The target is a winged helix-turn-helix transcriptional regulator from Streptomyces, a member of a family that typically binds DNA; the sequence may be one domain of it. The binder is an antibody Fv, one heavy and one light variable domain. Every structure here, and every stated effect on binding, comes from a structure prediction model, not from a laboratory measurement.

Target: MTRSRAGDPDVCGVTAAVAVIDGKWKTALLWLLEAGPRRPGELRRELPGLSEKVLTATLREMAGDGLVEREVFDVLPLKTVYSLTPFGRELSEALAPLADWGHRRLEVLAAARRSS

Starting design: VH: EVQLVESGGGLVQPGGSLRLSCAASGFLVSGYVIHWVRQAPGKGLEWVAYIPASFNITSYADSVKGRFTISADTSKNTAYLQMNSLRAEDTAVYYCARSYFFNRARLHYWGQGTLVTVSS VL: DIQMTQSPSSLSASVGDRVTITCRASQSIDDLLAWYQQKPGKAPKLLIYSASKLQSGVPSRFSGSRSGTDFTLTISSLQPEDFATYYCQQQFSEPPTFGQGTKVEIK

Folding the sequences together gives this model.
């Protein structure tokens, strides 16, 4: 039996969690959707530099990871809305202490620079 | 210790402008969301605006949209509320508050407020 | 906009009483609701977030609950320092809106 690697997302919960937020836009999109359901155009307007192609691909990946769901309304023109799933909201809650830890690290580095 | 100190309030005539400052200490604003919330004398709380300082993605209440601009200067660790075309109904104590980047409903650090009075 | 309707607008109570304040959302907001306490001349203080989670440093006599779009703040045994105005706030959809407040007074 080959020894399991610590970084394998199939056996390491931390690695699995990092993998689902890995990417330029995923944490920003998760953050925007935390505030409620959004249409793709709303997401793009709030994230300059995010193309429709990249947004669509990124949201598809997030949906594949169970973080977001897409609802399509049968009206013309076709209306699409994205929202967090309960699983995605659980991830958002879990990210808070990690974000706080990261922010405190930045404050430590800033303090070190002031004293040098 | 985390502190938020508002300044820039005062008496101003209708149609005038005023810039409020929210100076932060004990933390870097760049990792957080800064809110402005106001309270008219004897009235309840009204959310005004927020900015996640590192993303500069702003949101405003309809009552102030087009007249107020929230901004942040991470190099000065300060957030601002530029208030233009002021009206009597803008009279209030203006609080700044901080939330974590995620869980933005959690406004657990507030300043003591600065009074803005719009009166002729 | 999502309206938050608090009831009652005011109440009188004695030290030791159980106090219940209700907040109703005009639509579903999941559990994205916070409760704040504000004393005269002071800034608001966060008590409860995510409908039922107690903020660090807040006494355990405070609790929150949700039933659909109805949210309840409960103070199990009112203390002298609990006489204040209480606000709910939703963060489900922009703009995040507050209730009108509930003033808790000494009987």
């Amino acid at each position: 039996m080959t020894r399991s690697r610590a970084g394998d997302p199939d056996v390491c919960g931390v690695t699995a969690a990092v993998a689902v937020i890995d990417g330029k836009w995923k944490t920003a999109l998760l953050w925007l959707l935390e505030a409620g359901p959004r249409r793709p155009g709303e997401l793009r307007r709030e994230l300059p530099g995010l193309s429709e192609k990249v947004l669509t691909a990124t949201l598809r990946e997030m949906a594949g990871d169970g973080l977001v769901e897409r609802e399509v309304f049968d009206v013309l023109p076709l209306k699409t809305v994205y929202s967090l799933t309960p699983f995605g909201r659980e991830l958002s809650e879990a990210l808070a202490p990690l974000a706080d830890w990261g922010h405190r690290r930045l404050e430590v580095l800033a303090a070190a620079r002031r004293s040098s | 210790e985390v502190q938020l100190v508002e300044s820039g309030g005062g008496l101003v005539q209708p149609g005038g402008s005023l810039r409020l400052s929210c100076a932060a200490s004990g933390f870097l604003v760049s990792g957080y969301v800064i809110h402005w919330v106001r309270q008219a004398p004897g009235k309840g709380l009204e959310w005004v605006a927020y900015i996640p300082a590192s993303f500069n993605i702003t949101s405003y209440a309809d009552s102030v949209k087009g007249r107020f601009t929230i901004s942040a200067d991470t190099s000065k660790n300060t957030a601002y509320l530029q208030m233009n075309s002021l009206r009597a109904e803008d009279t209030a104590v203006y609080y700044c508050a901080r939330s974590y980047f995620f869980n933005r409903a959690r406004l657990h650090y507030w300043g003591q407020g600065t009074l803005v009075t719009v009166s002729s | 906009d999502i309206q938050m309707t608090q009831s009652p607008s005011s109440l009188s109570a004695s030290v030791g009483d159980r106090v219940t304040i209700t907040c109703r959302a005009s639509q579903s907001i999941d559990d994205l609701l916070a409760w704040y306490q504000q004393k005269p001349g002071k800034a608001p203080k966060l008590l409860i977030y995510s409908a039922s989670k107690l903020q660090s440093g807040v006494p355990s006599r405070f609790s929150g609950s949700r039933s659909g779009t109805d949210f309840t703040l409960t103070i199990s045994s009112l203390q002298p320092e609990d006489f204040a105005t209480y606000y709910c706030q939703q963060q489900f959809s922009e703009p995040p809106t507050f209730g009108q407040g509930t003033k808790v007074e000494i009987k």

Residues are numbered sequentially along each chain shown. How does the starting design sit? In the computed structure, the heavy chain does most of the work. Its third loop (CDR-H3) lays Phe101 against target Trp31 and Phe102 against a greasy patch of target Leu30, Trp31, Leu95 and Ala96. Beside them, heavy Arg104 forms a salt bridge with target Glu34. Heavy Tyr50, Pro52 and Ile57, in or beside CDR-H2, also pack on Trp31, while heavy CDR-H1 reaches target Asp100, His103 and Glu107. The light chain adds less: Leu32 rests on target Arg89, and Glu94 pairs with target Arg38. This is the first working design, against which changes are judged.

## Heavy Tyr32Arg + light Phe92Tyr

Suppose heavy Tyr32Arg + light Phe92Tyr were present. Would this binder become a poorer binder of the target?

Prediction: no, a better one, and it becomes the working design. In CDR-H1, heavy Tyr32 hydrogen-bonds to target Asp100 and packs on His103. Arg32 keeps the His103 contact and forms salt bridges with Asp100 and Glu107. In CDR-L3, light Phe92 only grazes the target, whereas Tyr92 makes a hydrogen bond from its backbone to target Arg89. A likely reason for the gain is positive charge placed before two acids, though the two changes are not separated.

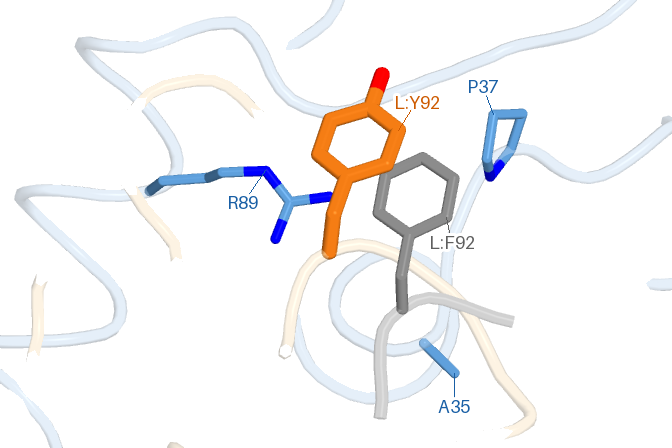
Light Phe92Tyr near target Ala35, Pro37 and Arg89, with the old side chain in gray, the new one in orange and the target's residues in blue. These views use one predicted model apiece and draw its polar contacts as dashes; some don't hold up in repeat predictions, and the text doesn't count them.

## Heavy Ser30Thr + Phe101His + Phe102Asn

Will heavy Ser30Thr + Phe101His + Phe102Asn let the binder engage the target more strongly?

Prediction: no, far less strongly, so the working design stays. Heavy Ser30, in CDR-H1, merely brushes target His103. The two CDR-H3 phenylalanines matter more: Phe101 packs on target Trp31, and Phe102 sits among Leu30, Trp31, Leu95, Ala96 and Ala99. With the changes, the model finds no placement it trusts, so no new contacts can be read. The probable trouble is that smaller, more polar side chains replace greasy rings on a greasy surface, but the blame cannot be divided.

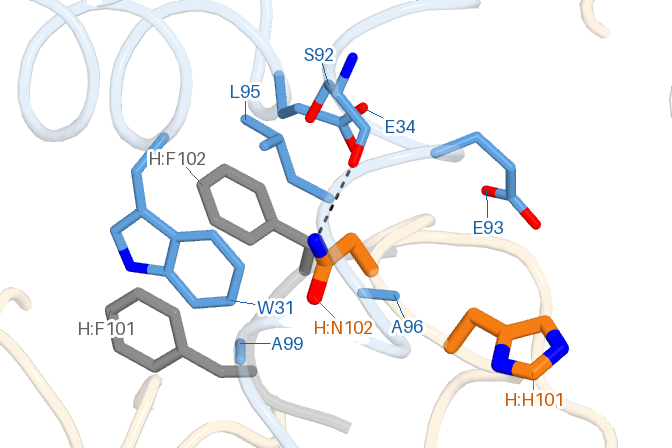
Heavy Phe101His and Phe102Asn near target Trp31, Glu34, Ser92, Glu93, Leu95, Ala96 and Ala99.

## Heavy Arg32Gly + Arg104Leu

Answer with up, down, or flat: how does the heavy Arg32Gly + Arg104Leu variant affect binding?

Prediction: down, by a wide margin; the working design is kept. Heavy Arg32 has its salt bridges to target Asp100 and Glu107. In CDR-H3, heavy Arg104 pairs with target Glu34, and its side chain also hydrogen-bonds to the backbone of Trp31. Neither glycine nor leucine carries a charge, so both sets of salt bridges become impossible, which plausibly explains the drop. The predicted pose is too uncertain to show what replaces them, or which loss costs more.

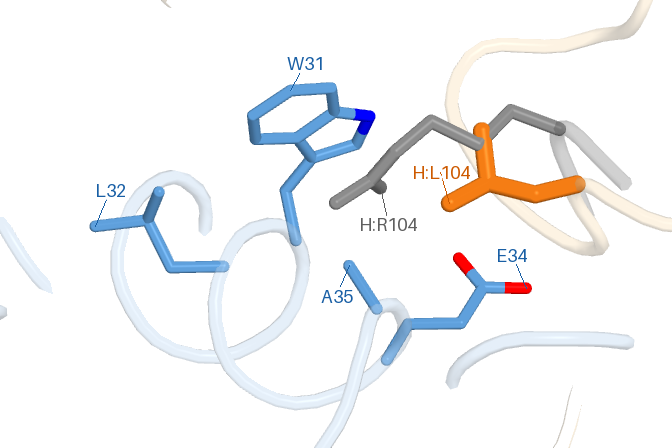
Heavy Arg104Leu near target Trp31, Leu32, Glu34 and Ala35.

## Heavy Arg104Lys + light Tyr92Ser

Suppose heavy Arg104Lys + light Tyr92Ser were present. Would this binder become a poorer binder of the target?

Prediction: yes, a poorer one, and the working design does not change. Heavy Lys104 retains the salt bridge with target Glu34 and the contacts with Trp31, and adds a backbone hydrogen bond to Glu34. Light Ser92 loses the backbone hydrogen bond to target Arg89 and only skims its surroundings. Heavy Tyr100 gains a contact with target Ala96. The visible loss is on the light chain, perhaps because serine is too small to fill tyrosine's place, but the pair was tested together.

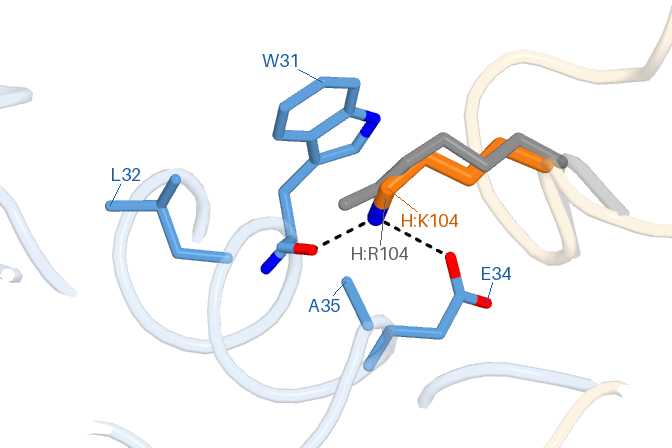
Heavy Arg104Lys near target Trp31, Leu32, Glu34 and Ala35.

## Heavy Phe55Tyr + light Ser50Ala

Will heavy Phe55Tyr + light Ser50Ala let the binder engage the target more strongly?

Prediction: yes, more strongly, and this is the new working design. In CDR-H2, heavy Phe55 packs on target Trp31; Tyr55 does so too and also reaches Ala28. In CDR-L2, light Ser50 just touches target Glu93, and Ala50 has no lasting contact. The gain may come from tyrosine, which keeps an aromatic ring against Trp31 while covering more of the target, though no variant tests it alone.

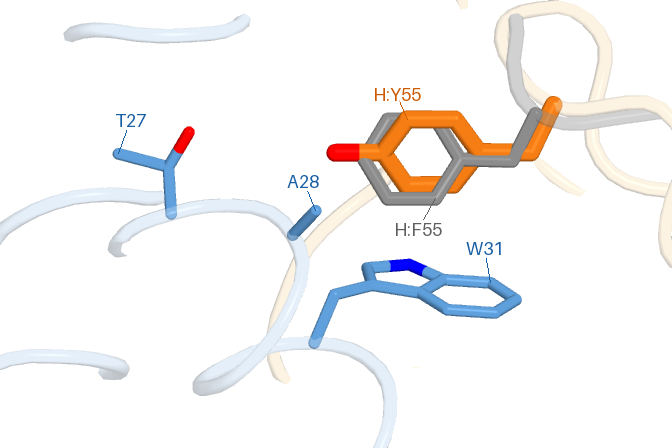
Heavy Phe55Tyr near target Thr27, Ala28 and Trp31.

## Heavy Leu28His + Pro52Ser + light Leu32Asn

Answer with up, down, or flat: how does the heavy Leu28His + Pro52Ser + light Leu32Asn variant affect binding?

Prediction: up, and it becomes the working design. Yet the changed residues keep their old partners: heavy residue 28 (CDR-H1) on target Glu107, heavy 52 (CDR-H2) on Trp31, light 32 (CDR-L1) on Arg89. The differences lie elsewhere. Heavy Phe101 now also packs on target Ala99, light Lys53 forms a salt bridge with Glu93, and light Gln91 makes a backbone hydrogen bond to Arg89. In exchange, heavy Asn103 and Arg106 give up polar contacts with Glu93. The contacts do not say which change brings the gain.

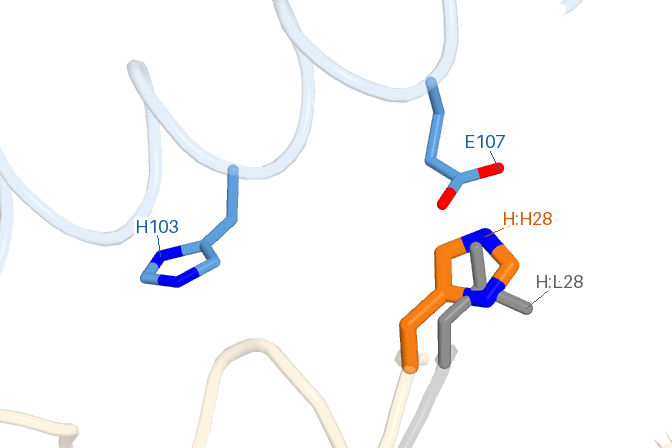
Heavy Leu28His near target His103 and Glu107.

## Heavy Arg104Lys + Ala105Leu

Suppose heavy Arg104Lys + Ala105Leu were present. Would this binder become a poorer binder of the target?

Prediction: no, about as good as before, so the working design stays. Heavy Lys104 reproduces every contact of Arg104, including the salt bridge with target Glu34. Next to it in CDR-H3, Ala105 has no steady contact, and Leu105 only grazes Glu34 and Ala35. Light Lys53 and Gln91 lose their bonds to Glu93 and Arg89, while heavy Asn103 gains a hydrogen bond to Glu93. Lysine probably serves because it carries the same positive charge, although Leu105 could be masking a small cost.

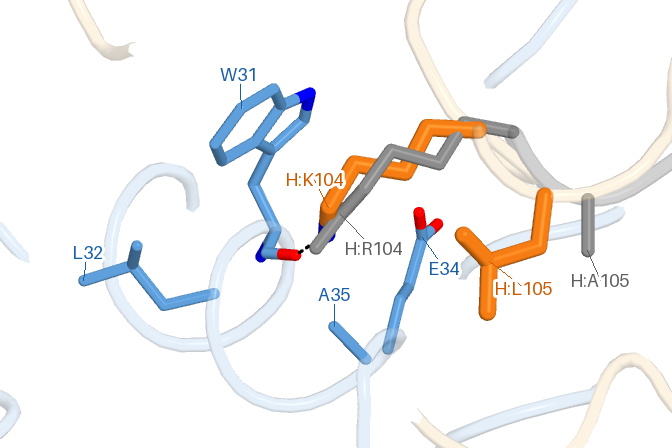
Heavy Arg104Lys and Ala105Leu near target Trp31, Leu32, Glu34 and Ala35.

## Heavy Asn103Thr + light Glu94Thr

Will heavy Asn103Thr + light Glu94Thr let the binder engage the target more strongly?

Prediction: no, far less strongly; the working design is unchanged. Heavy Asn103, in CDR-H3, makes a backbone hydrogen bond to target Glu34 and packs on Glu93. Light Glu94, in CDR-L3, now shares a backbone-to-backbone hydrogen bond with target Ala35 and packs on it. The variant has no reliable pose. Since threonine also has a backbone able to hydrogen-bond, the known contacts do not explain so large a fall.

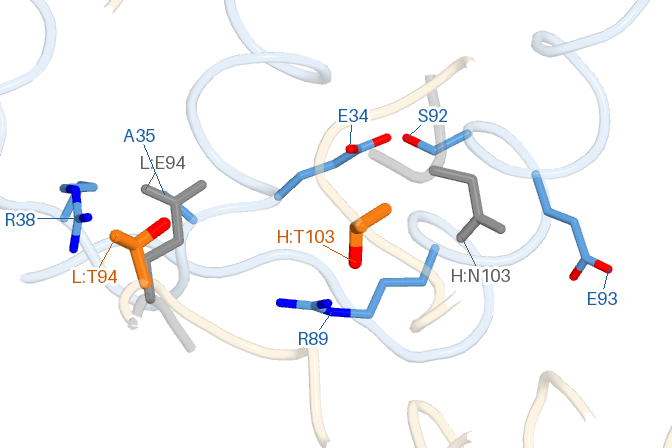
Heavy Asn103Thr and light Glu94Thr, laid onto the earlier design's pose, near target Glu34, Ala35, Arg38, Arg89, Ser92 and Glu93.

## Heavy Arg104Lys + light Glu94Thr

Answer with up, down, or flat: how does the heavy Arg104Lys + light Glu94Thr variant affect binding?

Prediction: down, steeply, and the working design remains. Heavy Arg104 holds target Glu34 and Trp31; light Glu94 holds Ala35. The model cannot settle on a pose here. Lys104 held its level in this same working design when paired with Leu105, so suspicion leans towards light Thr94. That is an inference, not an isolated result, and the contacts leave the cause open.

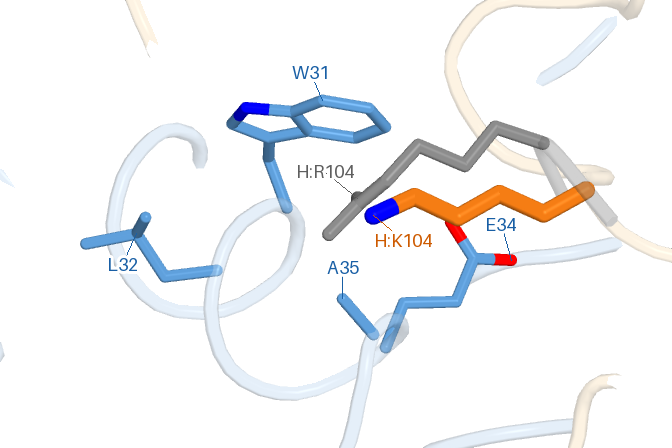
Heavy Arg104Lys near target Trp31, Leu32, Glu34 and Ala35.

## Light Asn32Leu + Gln91Asp + Tyr92Phe

Suppose light Asn32Leu + Gln91Asp + Tyr92Phe were present. Would this binder become a poorer binder of the target?

Prediction: yes, a much poorer one, so the working design stands. Light Leu32 still packs on target Arg89. In CDR-L3, however, Gln91 and Tyr92 each lose a backbone hydrogen bond to Arg89, and Phe92 also gives up tyrosine's packing on Pro37. Further off, light Lys53 loses its salt bridge with Glu93, while heavy Arg106 gains one. The weakened light-chain grip fits the fall, but not why aspartate fails to profit from a nearby arginine.

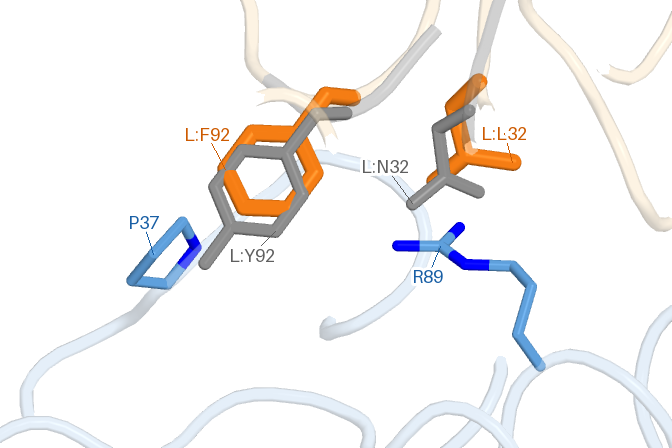
Light Asn32Leu and Tyr92Phe near target Pro37 and Arg89.

## Heavy Ser52Arg + Tyr55Ile + Phe101Trp

Will heavy Ser52Arg + Tyr55Ile + Phe101Trp let the binder engage the target more strongly?

Prediction: no, far less strongly, and the working design is retained. All three residues touch target Trp31; heavy Tyr55 also meets Ala28, and heavy Phe101 meets Ala99 and His103. No trustworthy pose emerges for the variant. One possible reason is size, as tryptophan is bulkier than the phenylalanine already packed there, but any of the three changes could be responsible.

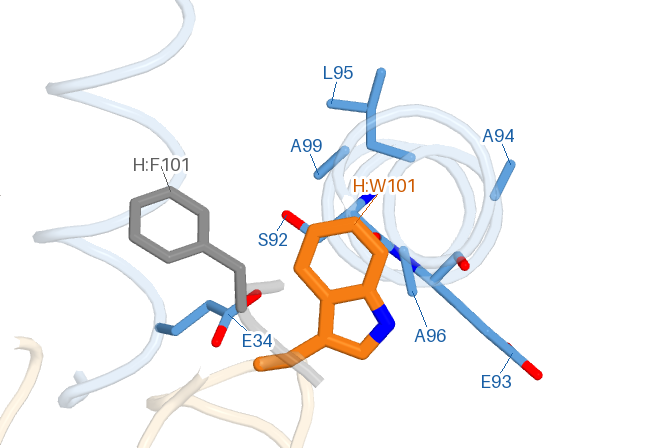
Heavy Phe101Trp, laid onto the earlier design's pose, near target Glu34, Ser92, Glu93, Ala94, Leu95, Ala96 and Ala99.

## Heavy Phe102Ile + Asn103Ile + light Asn32Tyr

Answer with up, down, or flat: how does the heavy Phe102Ile + Asn103Ile + light Asn32Tyr variant affect binding?

Prediction: down, by a large amount; the working design carries on. Heavy Phe102 touches seven target residues, from Thr27 and Leu30 to Ala96 and Ala99. Asn103 beside it meets Glu34 and Glu93, and light Asn32 rests on Arg89. The variant's placement is unresolved. Isoleucine is greasy but smaller than phenylalanine and has no ring, so it may fill the patch poorly; the other changes may contribute.

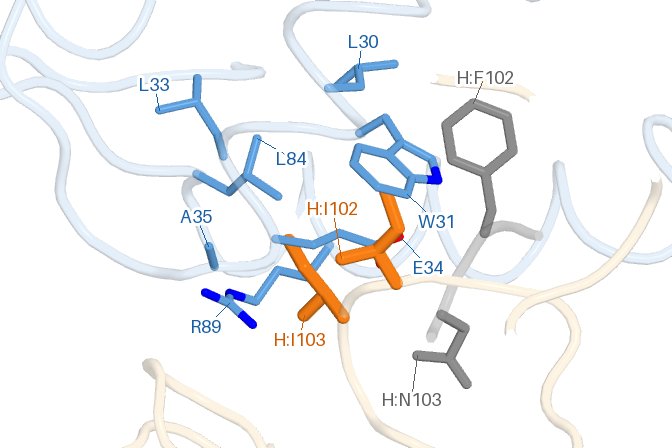
Heavy Phe102Ile and Asn103Ile, laid onto the earlier design's pose, near target Leu30, Trp31, Leu33, Glu34, Ala35, Leu84 and Arg89.

## Heavy Asn103Thr + Arg104Lys

Suppose heavy Asn103Thr + Arg104Lys were present. Would this binder become a poorer binder of the target?

Prediction: yes, a far poorer one, and the working design is not replaced. Here the pose can be read. Heavy Thr103 and Lys104 now merely skim target Glu34, so the salt bridge and the backbone hydrogen bonds are gone. Heavy Phe102 loses Leu30 and Ser92, and light Asn32 loses Arg89. Small gains by heavy Val33 on Trp31 and Ile57 on Leu32 do not compensate. Lysine kept these contacts beside Asn103, so Thr103 is the likelier culprit, though unproven.

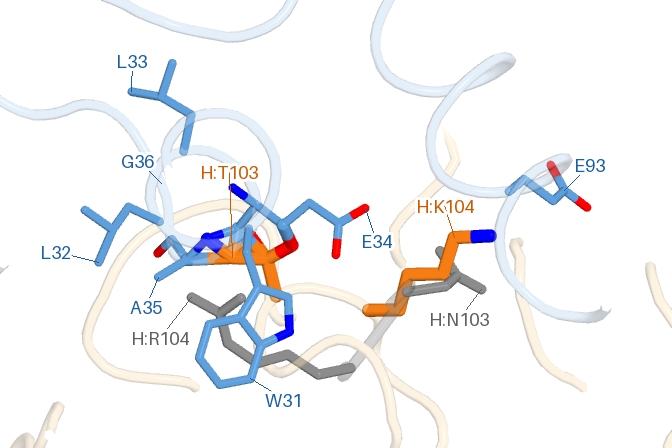
Heavy Asn103Thr and Arg104Lys near target Trp31, Leu32, Leu33, Glu34, Ala35, Gly36 and Glu93.

## Heavy Tyr55Thr + Phe102Tyr + Arg104Trp

Will heavy Tyr55Thr + Phe102Tyr + Arg104Trp let the binder engage the target more strongly?

Prediction: no, far less strongly, so the working design stays as it is. Heavy Tyr55 covers target Ala28 and Trp31, Phe102 fills the greasy patch, and Arg104 pairs with Glu34. The model offers no firm pose for the variant. Tryptophan has no charge with which to answer Glu34, a plausible part of the failure, but the three changes cannot be told apart.

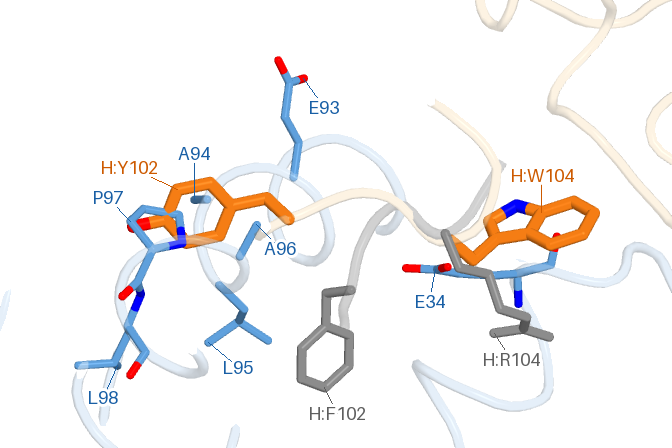
Heavy Phe102Tyr and Arg104Trp, laid onto the earlier design's pose, near target Glu34, Glu93, Ala94, Leu95, Ala96, Pro97 and Leu98.

## What this target wants

The best design overall is the one that brought in heavy Leu28His + Pro52Ser + light Leu32Asn, on top of the changes already carried forward. It is predicted to bind far better than the starting design, with a confidently modelled interface.

Final design: VH: EVQLVESGGGLVQPGGSLRLSCAASGFHVSGRVIHWVRQAPGKGLEWVAYISASYNITSYADSVKGRFTISADTSKNTAYLQMNSLRAEDTAVYYCARSYFFNRARLHYWGQGTLVTVSS VL: DIQMTQSPSSLSASVGDRVTITCRASQSIDDNLAWYQQKPGKAPKLLIYAASKLQSGVPSRFSGSRSGTDFTLTISSLQPEDFATYYCQQQYSEPPTFGQGTKVEIK

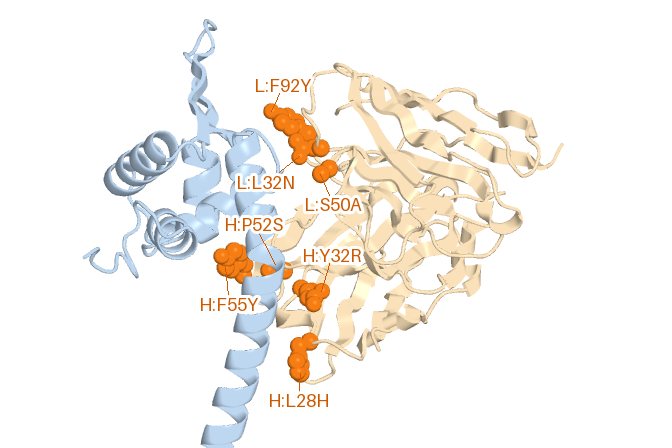
The whole final complex, with the target in pale blue, the binder in pale orange and the side chains that differ from the start as orange spheres.

What, then, do the predictions favor? At the center, aromatic side chains at heavy 101 and 102, set against target Trp31 and the patch around Leu95 and Ala96. Phenylalanine is the best seen at both; every replacement arrived in a failed combination. Heavy 55 favors tyrosine over phenylalanine, with isoleucine and threonine appearing only in failures.

Around that center, the target's acids call for positive charge. Heavy 104 wants arginine or, it seems, lysine, facing Glu34; uncharged leucine and tryptophan are best avoided. Heavy 32 favors arginine near Asp100, and light Lys53 pairs with Glu93. Heavy 103 is best left as asparagine, since threonine and isoleucine accompany only large losses.

On the light chain, tyrosine at 92 is favored over phenylalanine or serine, and glutamate at 94 over threonine, though the reason at 94 is unclear. None of these light-chain changes was tested alone, so each remains a lead and not a rule.